Designing a nanobody against a Chloroflexota DUF1801 protein

A tyrosine on one helix is the landmark of our site on the target, a DUF1801 domain-containing protein from a Chloroflexota bacterium. Around it lie hydrophobic side chains, a few strands and loops, and a run of arginines at the chain's end. The binder is a nanobody. Every structure and outcome here is computed, and none is measured.

Target sequence: MADFAAVHERLRAILVPYFGSLSVTKDGPNGVAVEYPGLEGKPWGFVAATRLGKSYVSYYLMSVYAMPDLLDSISPELRRRMQGKSCFNFTKVDESLMAELEALTAAGMARRDEMLALARAAEARRR

Starting nanobody: EVQLVESGGGVVQPGGSLRLSCVASRIKLADIIVAWYRQTPGNQRDWLATILPGGYTQYADSVKGRFTVSRDNAKNTVYLQMNSLRPEDTALYYCRDFFGRYWGQGTLVTVSS

Here is the predicted structure of the unmutated complex.
């Protein structure tokens, strides 16, 4: 088995700067999840997560799904690590890609008000 | 925007099980966030479960442990497995892209003795 624990720890480190401003709803060796405070347990409160898997380690980022223009500036290499429109998969620590993912995460976090507005609109469409 | 199509509803006794299906013909469901909802007359649709690309799942407290969302990429289908059904689970069930704007027809689940 590759060193997926080290990959997971590196991905977790991307989220640590936000632990003071987001609710940490899971933090263990197999996964971390962060959600907007006051919206814990709601799907529209979901922000980001990691998951240690069998074949790769995953990084889930809701902002790129909700605001896909965030992906306009990422490298082809990071794009190739995507599964669907919200998940990035890794089998090793590549610091260039980790730096890109950190920047992408920060760009999504900077658009928190837009994220919350989109989430509230999606919630309202339940009618 | 492509609407997703629900099926698999029916009449079942309390304690029974049903599996609902969510399909689309022009998009890969593996690429989107699919969410399940249900609605009773006069109420908003309640969120039940979500499955993200890559398999991350979330559940409402009211169904956690009884309902399981899953995806079969080969069949381009998302499922909602409903176990230990109760009369209060009677509703019209919908699947949708989480950020989508439109609802399909839904599939009716009736739980009665």
């Amino acid at each position: 088995m590759a060193d997926f624990a080290a990959v997971h720890e590196r991905l977790r480190a991307i989220l640590v700067p936000y632990f003071g401003s987001l609710s940490v709803t899971k933090d263990g060796p197999n996964g971390v999840a962060v959600e907007y405070p006051g919206l814990e347990g709601k799907p529209w409160g979901f922000v980001a997560a990691t998951r240690l898997g069998k074949s790769y380690v995953s990084y889930y980022l809701m902002s790129v799904y909700a605001m896909p223009d965030l992906l306009d500036s990422i490298s082809p290499e990071l794009r190739r690590r995507m599964q669907g429109k919200s998940c990035f998969n890794f089998t090793k620590v590549d610091e260039s890609l980790m730096a890109e993912l950190e920047a992408l995460t920060a760009a999504g976090m900077a658009r928190r008000d837009e994220m919350l507005a989109l989430a509230r609109a999606a919630e309202a469409r339940r009618r | 925007e492509v609407q997703l199509v629900e099926s698999g509803g029916g009449v079942v006794q309390p304690g029974g099980s049903l599996r609902l299906s969510c399909v689309a013909s022009r998009i890969k469901l593996a690429d989107i966030i699919v969410a399940w909802y249900r609605q009773t007359p006069g109420n908003q649709r309640d969120w039940l479960a979500t499955i993200l690309p890559g398999g991350y799942t979330q559940y409402a407290d009211s169904v956690k442990g009884r309902f399981t969302v899953s995806r079969d990429n080969a069949k381009n289908t998302v499922y909602l497995q409903m176990n230990s059904l109760r009369p209060e689970d009677t509703a019209l069930y919908y699947c949708r892209d989480f950020f989508g704007r439109y609802w399909g027809q839904g599939t009716l689940v009736t739980v009665s003795s």

Numbering runs sequentially along each chain, with no antibody scheme. Substitutions are always in the binder, and each round modifies, and is compared with, the best design so far.

In round 1, what follows from G54D, Y56F and F99L? In CDR2, the backbone of G54 hydrogen-bonds to target R51 and Y60, and Y56 rests on target F46, A49 and Y60. In CDR3, F99 lies against target M62, A66, A122 and the landmark Y65, its backbone bonding to target R125.

Result: The modelled interface deteriorates sharply, and no reliable pose emerges. Leucine may cover the helical patch less well than a ring, but the three effects cannot be separated.

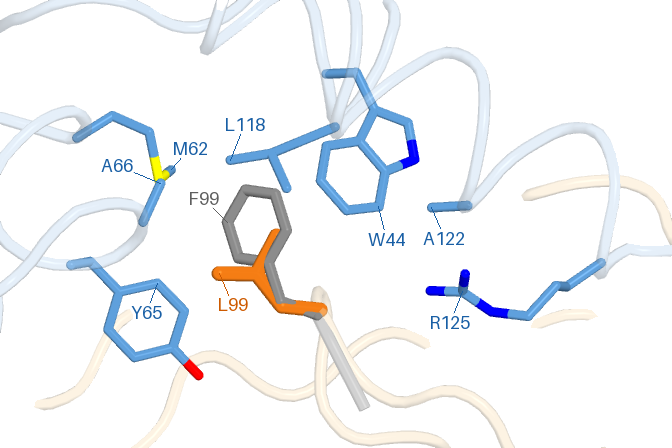
F99L near target W44, M62, Y65 and R125, with the old side chain gray, the new one orange and target residues blue. These views use one predicted model apiece and draw its polar contacts as dashes; some don't hold up in repeat predictions, and the text doesn't count them.

Round 2 pairs G54N with F98M: what happens? G54 bonds to target R51 and Y60, while F98 in CDR3 sits against target P43 and W44.

Result: The variant is far less likely to bind, by the model. It finds no dependable placement, so there are no contacts to show which substitution is responsible.

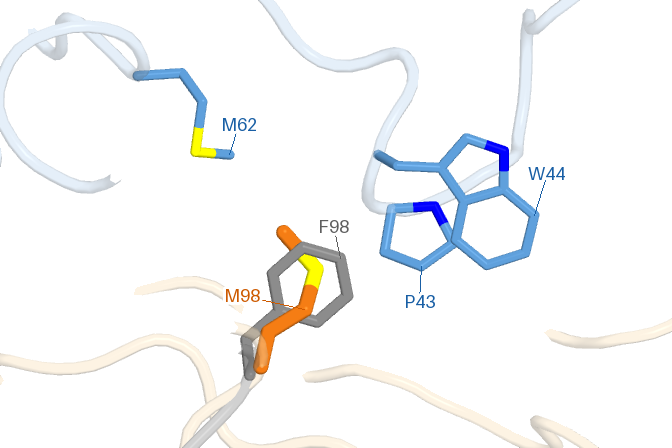
F98M beside target P43, W44 and M62.

How does round 3 fare with A30V, G54D and F99M? A30 in CDR1 only grazes target G84. G54 holds its backbone bonds, and F99 covers the patch around target Y65.

Result: The combination is predicted to be strongly deleterious, and its pose is uncertain. Like round 1, it both introduces D54 and removes the ring at 99, so either could be the cause.

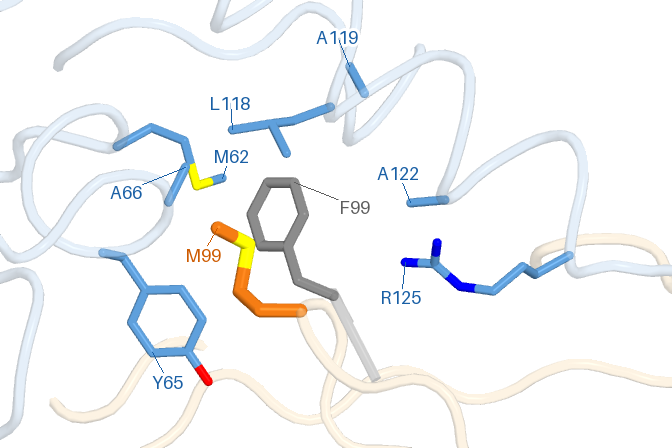
F99M near target M62, Y65, A66 and A122, with the variant laid onto the earlier design's pose.

What does P53S do alone in round 4? P53 in CDR2 leans on G84 in a target loop.

Result: The modelled interface improves, and P53S is carried forward. S53 keeps the G84 contact and adds a hydrogen bond to the backbone of target K85, while binder F98 now reaches target M62. A small polar residue probably suits this exposed backbone, to which proline cannot donate a hydrogen bond.

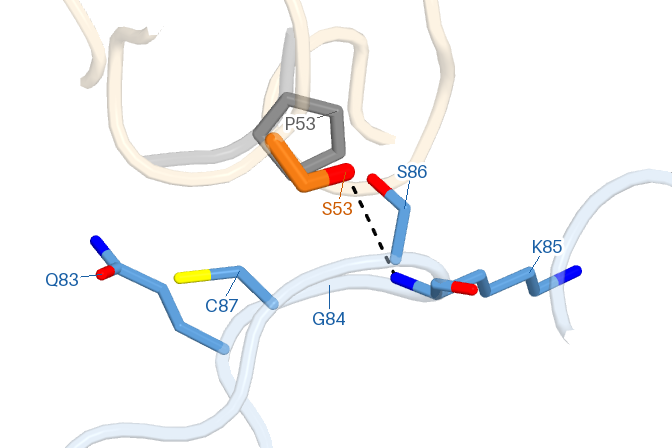
P53S beside target Q83 through C87.

Round 5 brings I33F and Y56R: where do they lead? I33 in CDR1 nestles against target M62 and Y65, with a backbone bond to Y65. Y56 lies on target F46, A49 and Y60.

Result: This design is far inferior by the score, with no trustworthy pose. Phenylalanine may crowd the space at 33, or arginine may suit the largely nonpolar surface under 56 poorly.

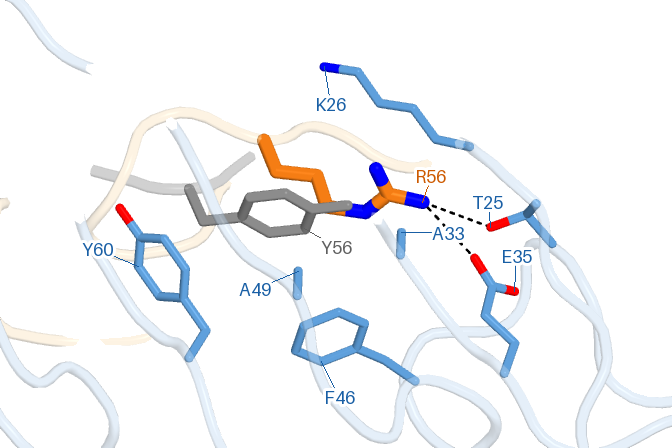
Y56R near target E35, F46, A49 and Y60.

What about S53V with G100Q in round 6? S53 touches target G84 and bonds to the K85 backbone, and G100 in CDR3 bonds through its own backbone to target R125.

Result: The pair is expected to reduce affinity greatly, and the model cannot place the binder with confidence. Valine lacks serine's hydroxyl, and glutamine restricts a flexible backbone; either might matter.

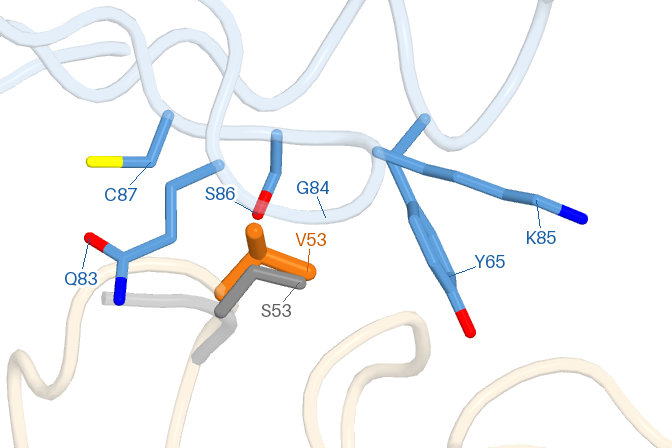
S53V near target G84, K85 and S86, with the variant laid onto the earlier design's pose.

In round 7, how do D31L, G55L and R96W play out? D31 in CDR1 now just brushes target Y65, G84 and K85. The backbone of G55 in CDR2 bonds to target R51, and R96 in CDR3 sits near the like charge of target R125.

Result: The variant is less likely to bind, by the model. L31, L55 and W96 settle against target G84, R51 and R125 respectively. However, the G55 bond goes, binder R45 and D46 lose their packing and salt bridge with target R126, and S53 loses its packing on G84. The new hydrophobic contacts apparently do not repay those losses.

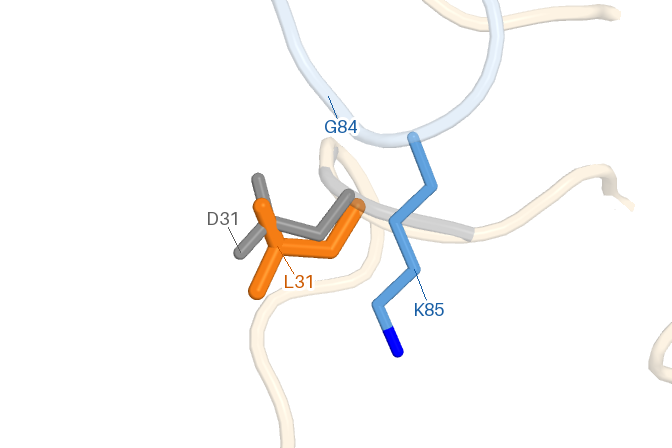
D31L beside target G84 and K85.

What comes of F98L and R101N in round 8? F98 contacts target P43, W44 and M62. R101 in CDR3 lies against target R125, positive beside positive.

Result: The pair is predicted to be beneficial, and both substitutions are kept. L98 retains P43 and M62 but leaves W44, and N101 hydrogen-bonds to R125 while still resting against it. That bond may help, or leucine may fit more comfortably; this round cannot distinguish them.

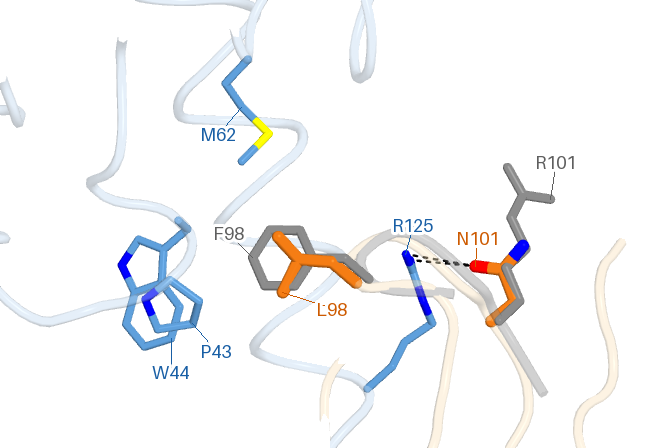
F98L and R101N with target P43, W44, M62 and R125.

Round 9 tries Y56W alone: what does a larger ring do? Y56 covers target F46, A49 and Y60.

Result: The substitution is predicted to be about neutral, so Y56 stays. W56 keeps those partners and extends to target A33 and R51. There seems to be room for tryptophan, but the wider contact brings no clear gain.

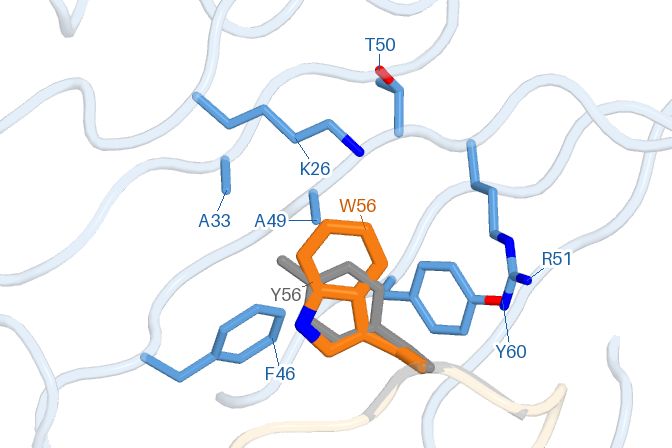
Y56W among target A33, F46, A49, R51 and Y60.

How does round 10 turn out with T50E and Y56R? T50 in CDR2 makes only glancing contact with target P43, and Y56 sits on target F46, A49 and Y60.

Result: By the model, binding becomes far less likely, and no convincing pose appears. Both substitutions bring charge toward a mostly nonpolar surface, which may be costly. As in round 5, Y56R is not isolated.

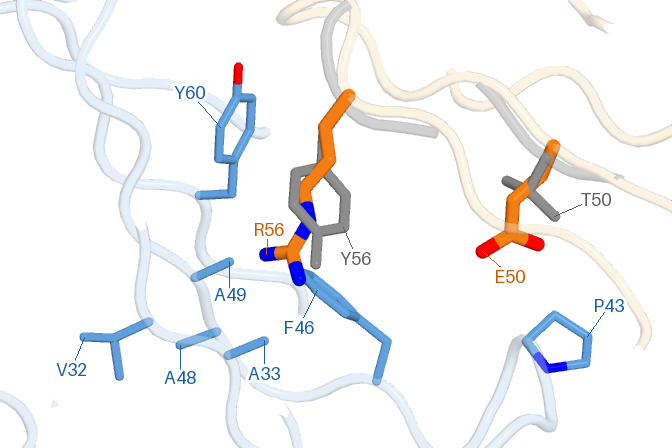
Y56R and T50E near target P43, F46, A49 and Y60, with the variant laid onto the earlier design's pose.

What happens when round 11 joins I33F and G54N? I33 contacts target M62 and Y65, and the G54 backbone bonds to target R51 and Y60.

Result: The modelled interface deteriorates severely, leaving the pose unresolved. Each substitution has already appeared in another pairing that fared as poorly, so both remain suspect.

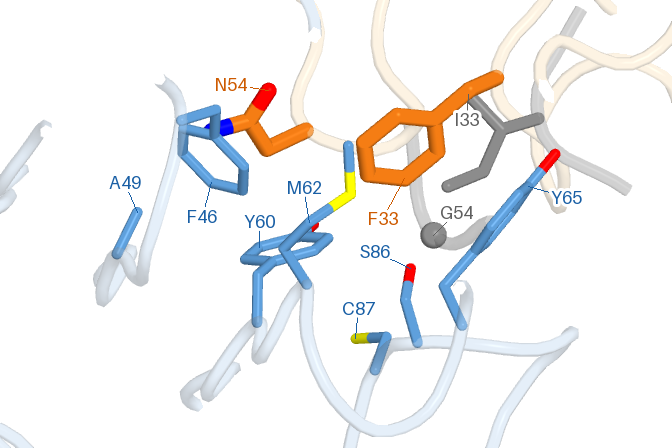
I33F and G54N near target Y60, M62, Y65 and C87.

And I33P with L52V in round 12? Besides its side-chain contacts, I33 has a backbone bond to target Y65. L52 in CDR2 rests on target F46 and Y60.

Result: A large loss of affinity is expected, and there is no credible pose. Proline has no backbone NH and could disrupt the bond to Y65, while the shorter valine may fall short of the aromatic rings.

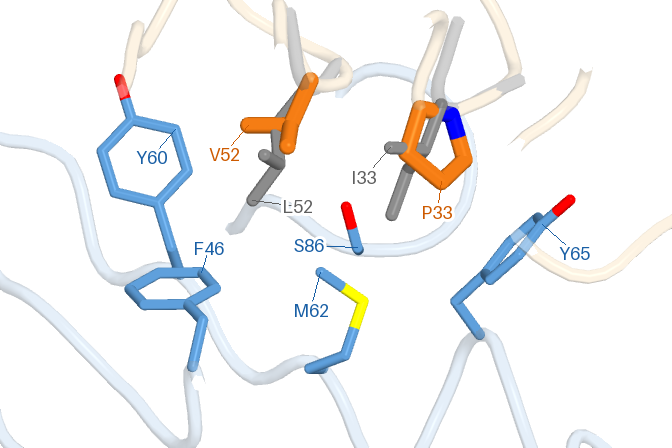
L52V and I33P with target F46, Y60, M62 and Y65.

Round 13 combines S53V, G54Y and N101E: with what effect? S53 meets target G84 and K85, G54 bonds to target R51 and Y60, and N101 bonds to target R125.

Result: By the score, the variant is markedly inferior. V53 moves to target Y60, and Y54 lies on target F46, A49 and Y60. E101 holds no lasting contact, despite being opposite in charge to R125. Binder D97 gains a salt bridge to target K85, but framework Q44 and R45 lose hydrogen bonds to target R126 and R127. The binder seems to shift, perhaps to accommodate the tyrosine.

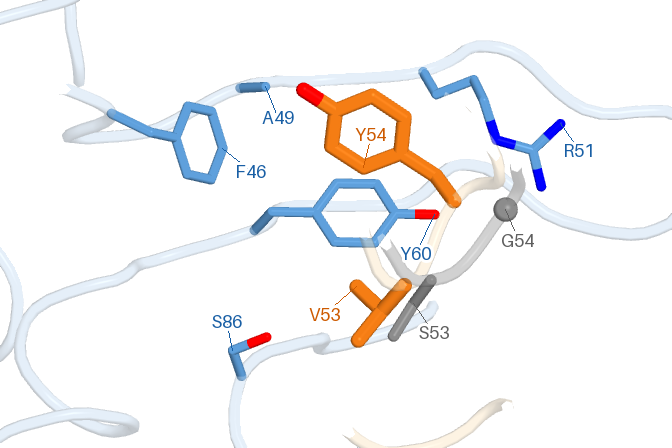
G54Y and S53V near target F46, A49, R51 and Y60, with the old binder laid onto the new pose.

What does Q58F alone do in round 14? Q58 in CDR2 lies against target F46.

Result: The substitution is predicted to be deleterious. Yet F58 keeps F46 and adds target P43, while binder S53 gains a bond to target S86 and F99 reaches target W44. These contacts do not explain the decline.

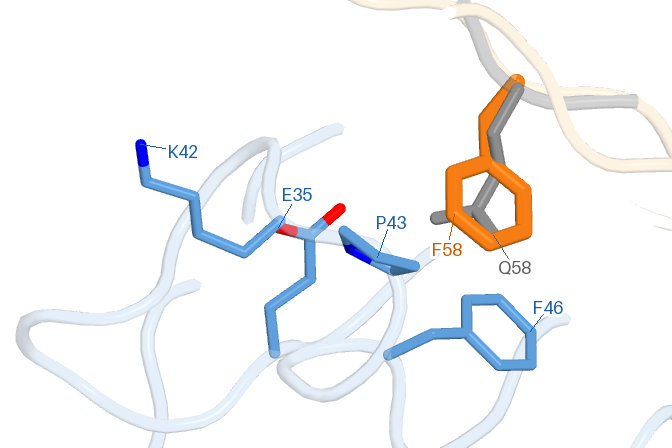
Q58F near target E35, K42, P43 and F46.

In round 15, what follows from G54D, Y56W and N101K? G54 bonds to target R51 and Y60, Y56 covers target F46, A49 and Y60, and N101 bonds to target R125.

Result: The modelled interface improves greatly, and all three are carried forward. D54 hydrogen-bonds to Y60 and fits against it and target Q83 and C87. W56 adds R51, and K101 lies along R125 without the hydrogen bond. Binder W47 and F99 gain target W44, though F99 leaves target M62, Q58 leaves F46 and D46 loses its salt bridge.

Since Y56W alone is neutral, the gain probably involves D54, K101 or the combination. Aspartate at 54 can clearly be accommodated, which turns suspicion in rounds 1 and 3 toward the loss of F99, although the surrounding sequence also differs.

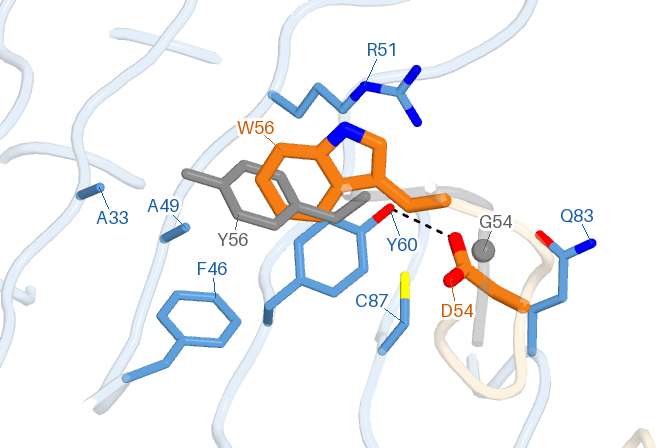
Y56W and G54D among target F46, R51, Y60, Q83 and C87.

How do I33W, R96Y and D97N fare in round 16? I33 sits against target M62 and Y65, R96 hardly reaches target A122 and R125, and D97 in CDR3 hydrogen-bonds to Y65.

Result: This variant is much less likely to bind, by the model. W33 adds target F46 and S86, N97 keeps the Y65 bond, and Y96 finds no stable partner. Meanwhile binder S53 loses its bond to target K85, and W47 leaves target W44. The bulky tryptophan may disturb the fit, though it is not tested alone.

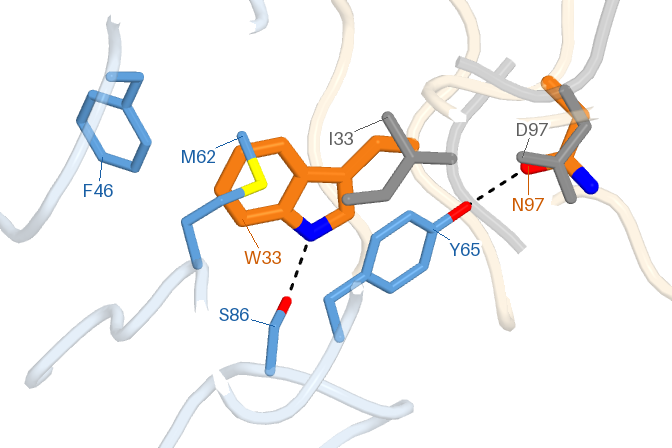
I33W and D97N with target F46, M62, Y65 and S86.

What of I33W with G100Y in round 17? I33 holds target M62 and Y65, while G100 now only skims target R125.

Result: The pair is predicted to be highly deleterious, and no pose is well supported. Every variant that alters I33 fares poorly, suggesting a need for its shape, but tyrosine at 100 could also distort CDR3.

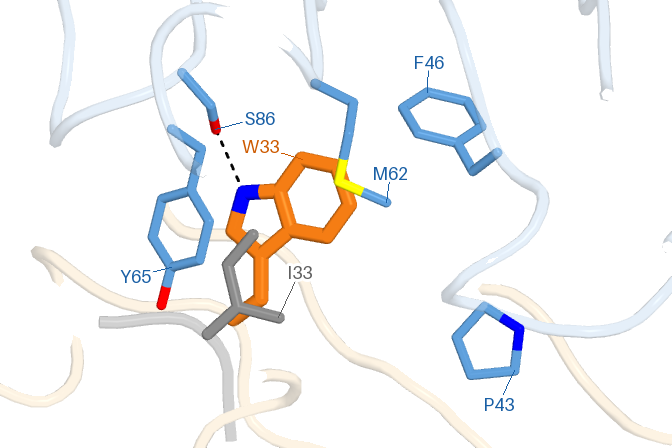
I33W near target P43, F46, M62, Y65 and S86.

Where do A30S, L52K and F99V take us in round 18? A30 lightly touches target G84 and K85, L52 rests on target Y60, and F99 spans target W44, Y65, A66 and L118.

Result: They are expected to reduce affinity substantially. S30 remains peripheral and K52 lies on target F46 and Y60, while V99 keeps W44 and Y65 but loses A66 and L118. Salt bridges gained elsewhere do not compensate. Valine probably underfills the helical patch, and lysine's charge may be unwelcome among the rings.

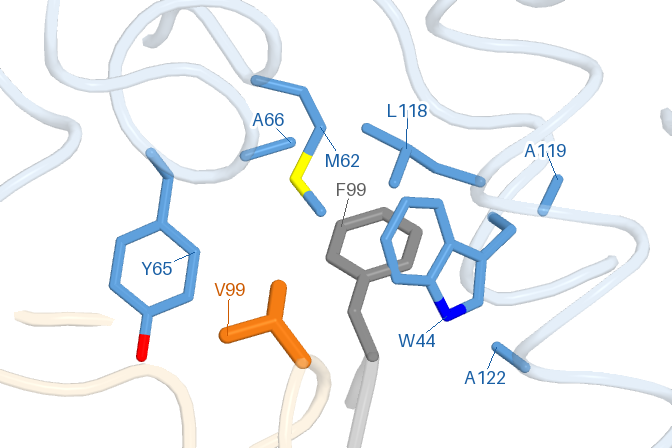
F99V among target W44, Y65, A66 and L118.

Round 19 makes D54E and W56F: what is the effect? D54 bonds to target Y60 and touches target Q83 and C87, and W56 covers target F46, A49, R51 and Y60.

Result: The design is inferior by the score. E54 keeps no consistent contact, F56 loses R51, and binder S53 trades its bond to target K85 for one to Y60. Glutamate may be too long for aspartate's niche, though the smaller ring could share the blame.

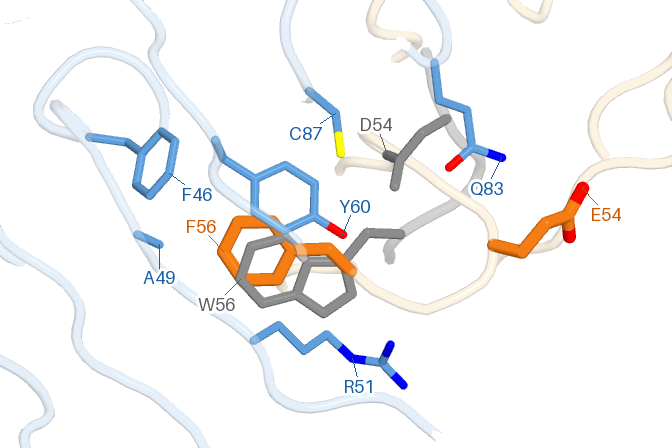
W56F and D54E near target F46, R51, Y60, Q83 and C87.

The best design overall comes from round 15 and carries P53S, G54D, Y56W, F98L and R101K. It has a confidently modelled interface and is far more likely to bind than the starting nanobody, by the model.

Final nanobody: EVQLVESGGGVVQPGGSLRLSCVASRIKLADIIVAWYRQTPGNQRDWLATILSDGWTQYADSVKGRFTVSRDNAKNTVYLQMNSLRPEDTALYYCRDLFGKYWGQGTLVTVSS

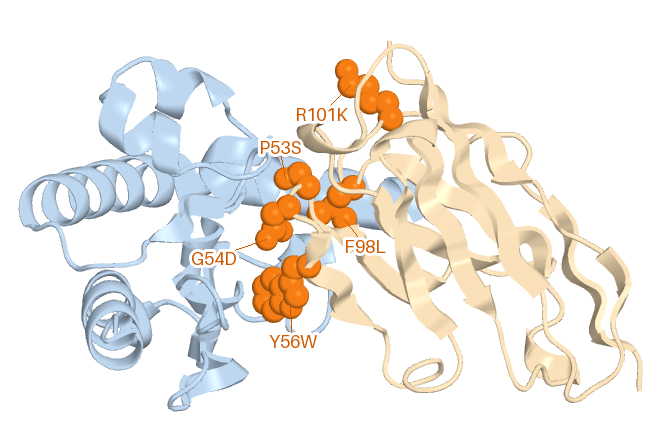
The whole final complex, with the target pale blue, the binder pale orange and side chains that differ from the start as orange spheres.

What, then, does this target want? Around its Y65, the predictions favor isoleucine at binder position 33, a hydrogen-bonding residue such as D97, and phenylalanine at 99 reaching target W44, A66 and L118. Leucine serves at 98, beside target P43. Around target Y60, they favor L52, the short D54, and tyrosine or tryptophan at 56, with S53 bonding to the target K85 backbone. At the target's arginine tail, they favor keeping framework Y37, Q44, R45 and W103 in contact, with lysine or asparagine at 101.

The predictions disfavor aromatics or proline at 33, nonaromatic residues at 99, valine at 53, arginine at 56, phenylalanine at 58 and replacements for G100. Of these, only Q58F is tested alone, so the rest are provisional. Throughout, the predictions favor side chains that fit while preserving the surrounding hydrogen bonds over those that merely touch more of the target.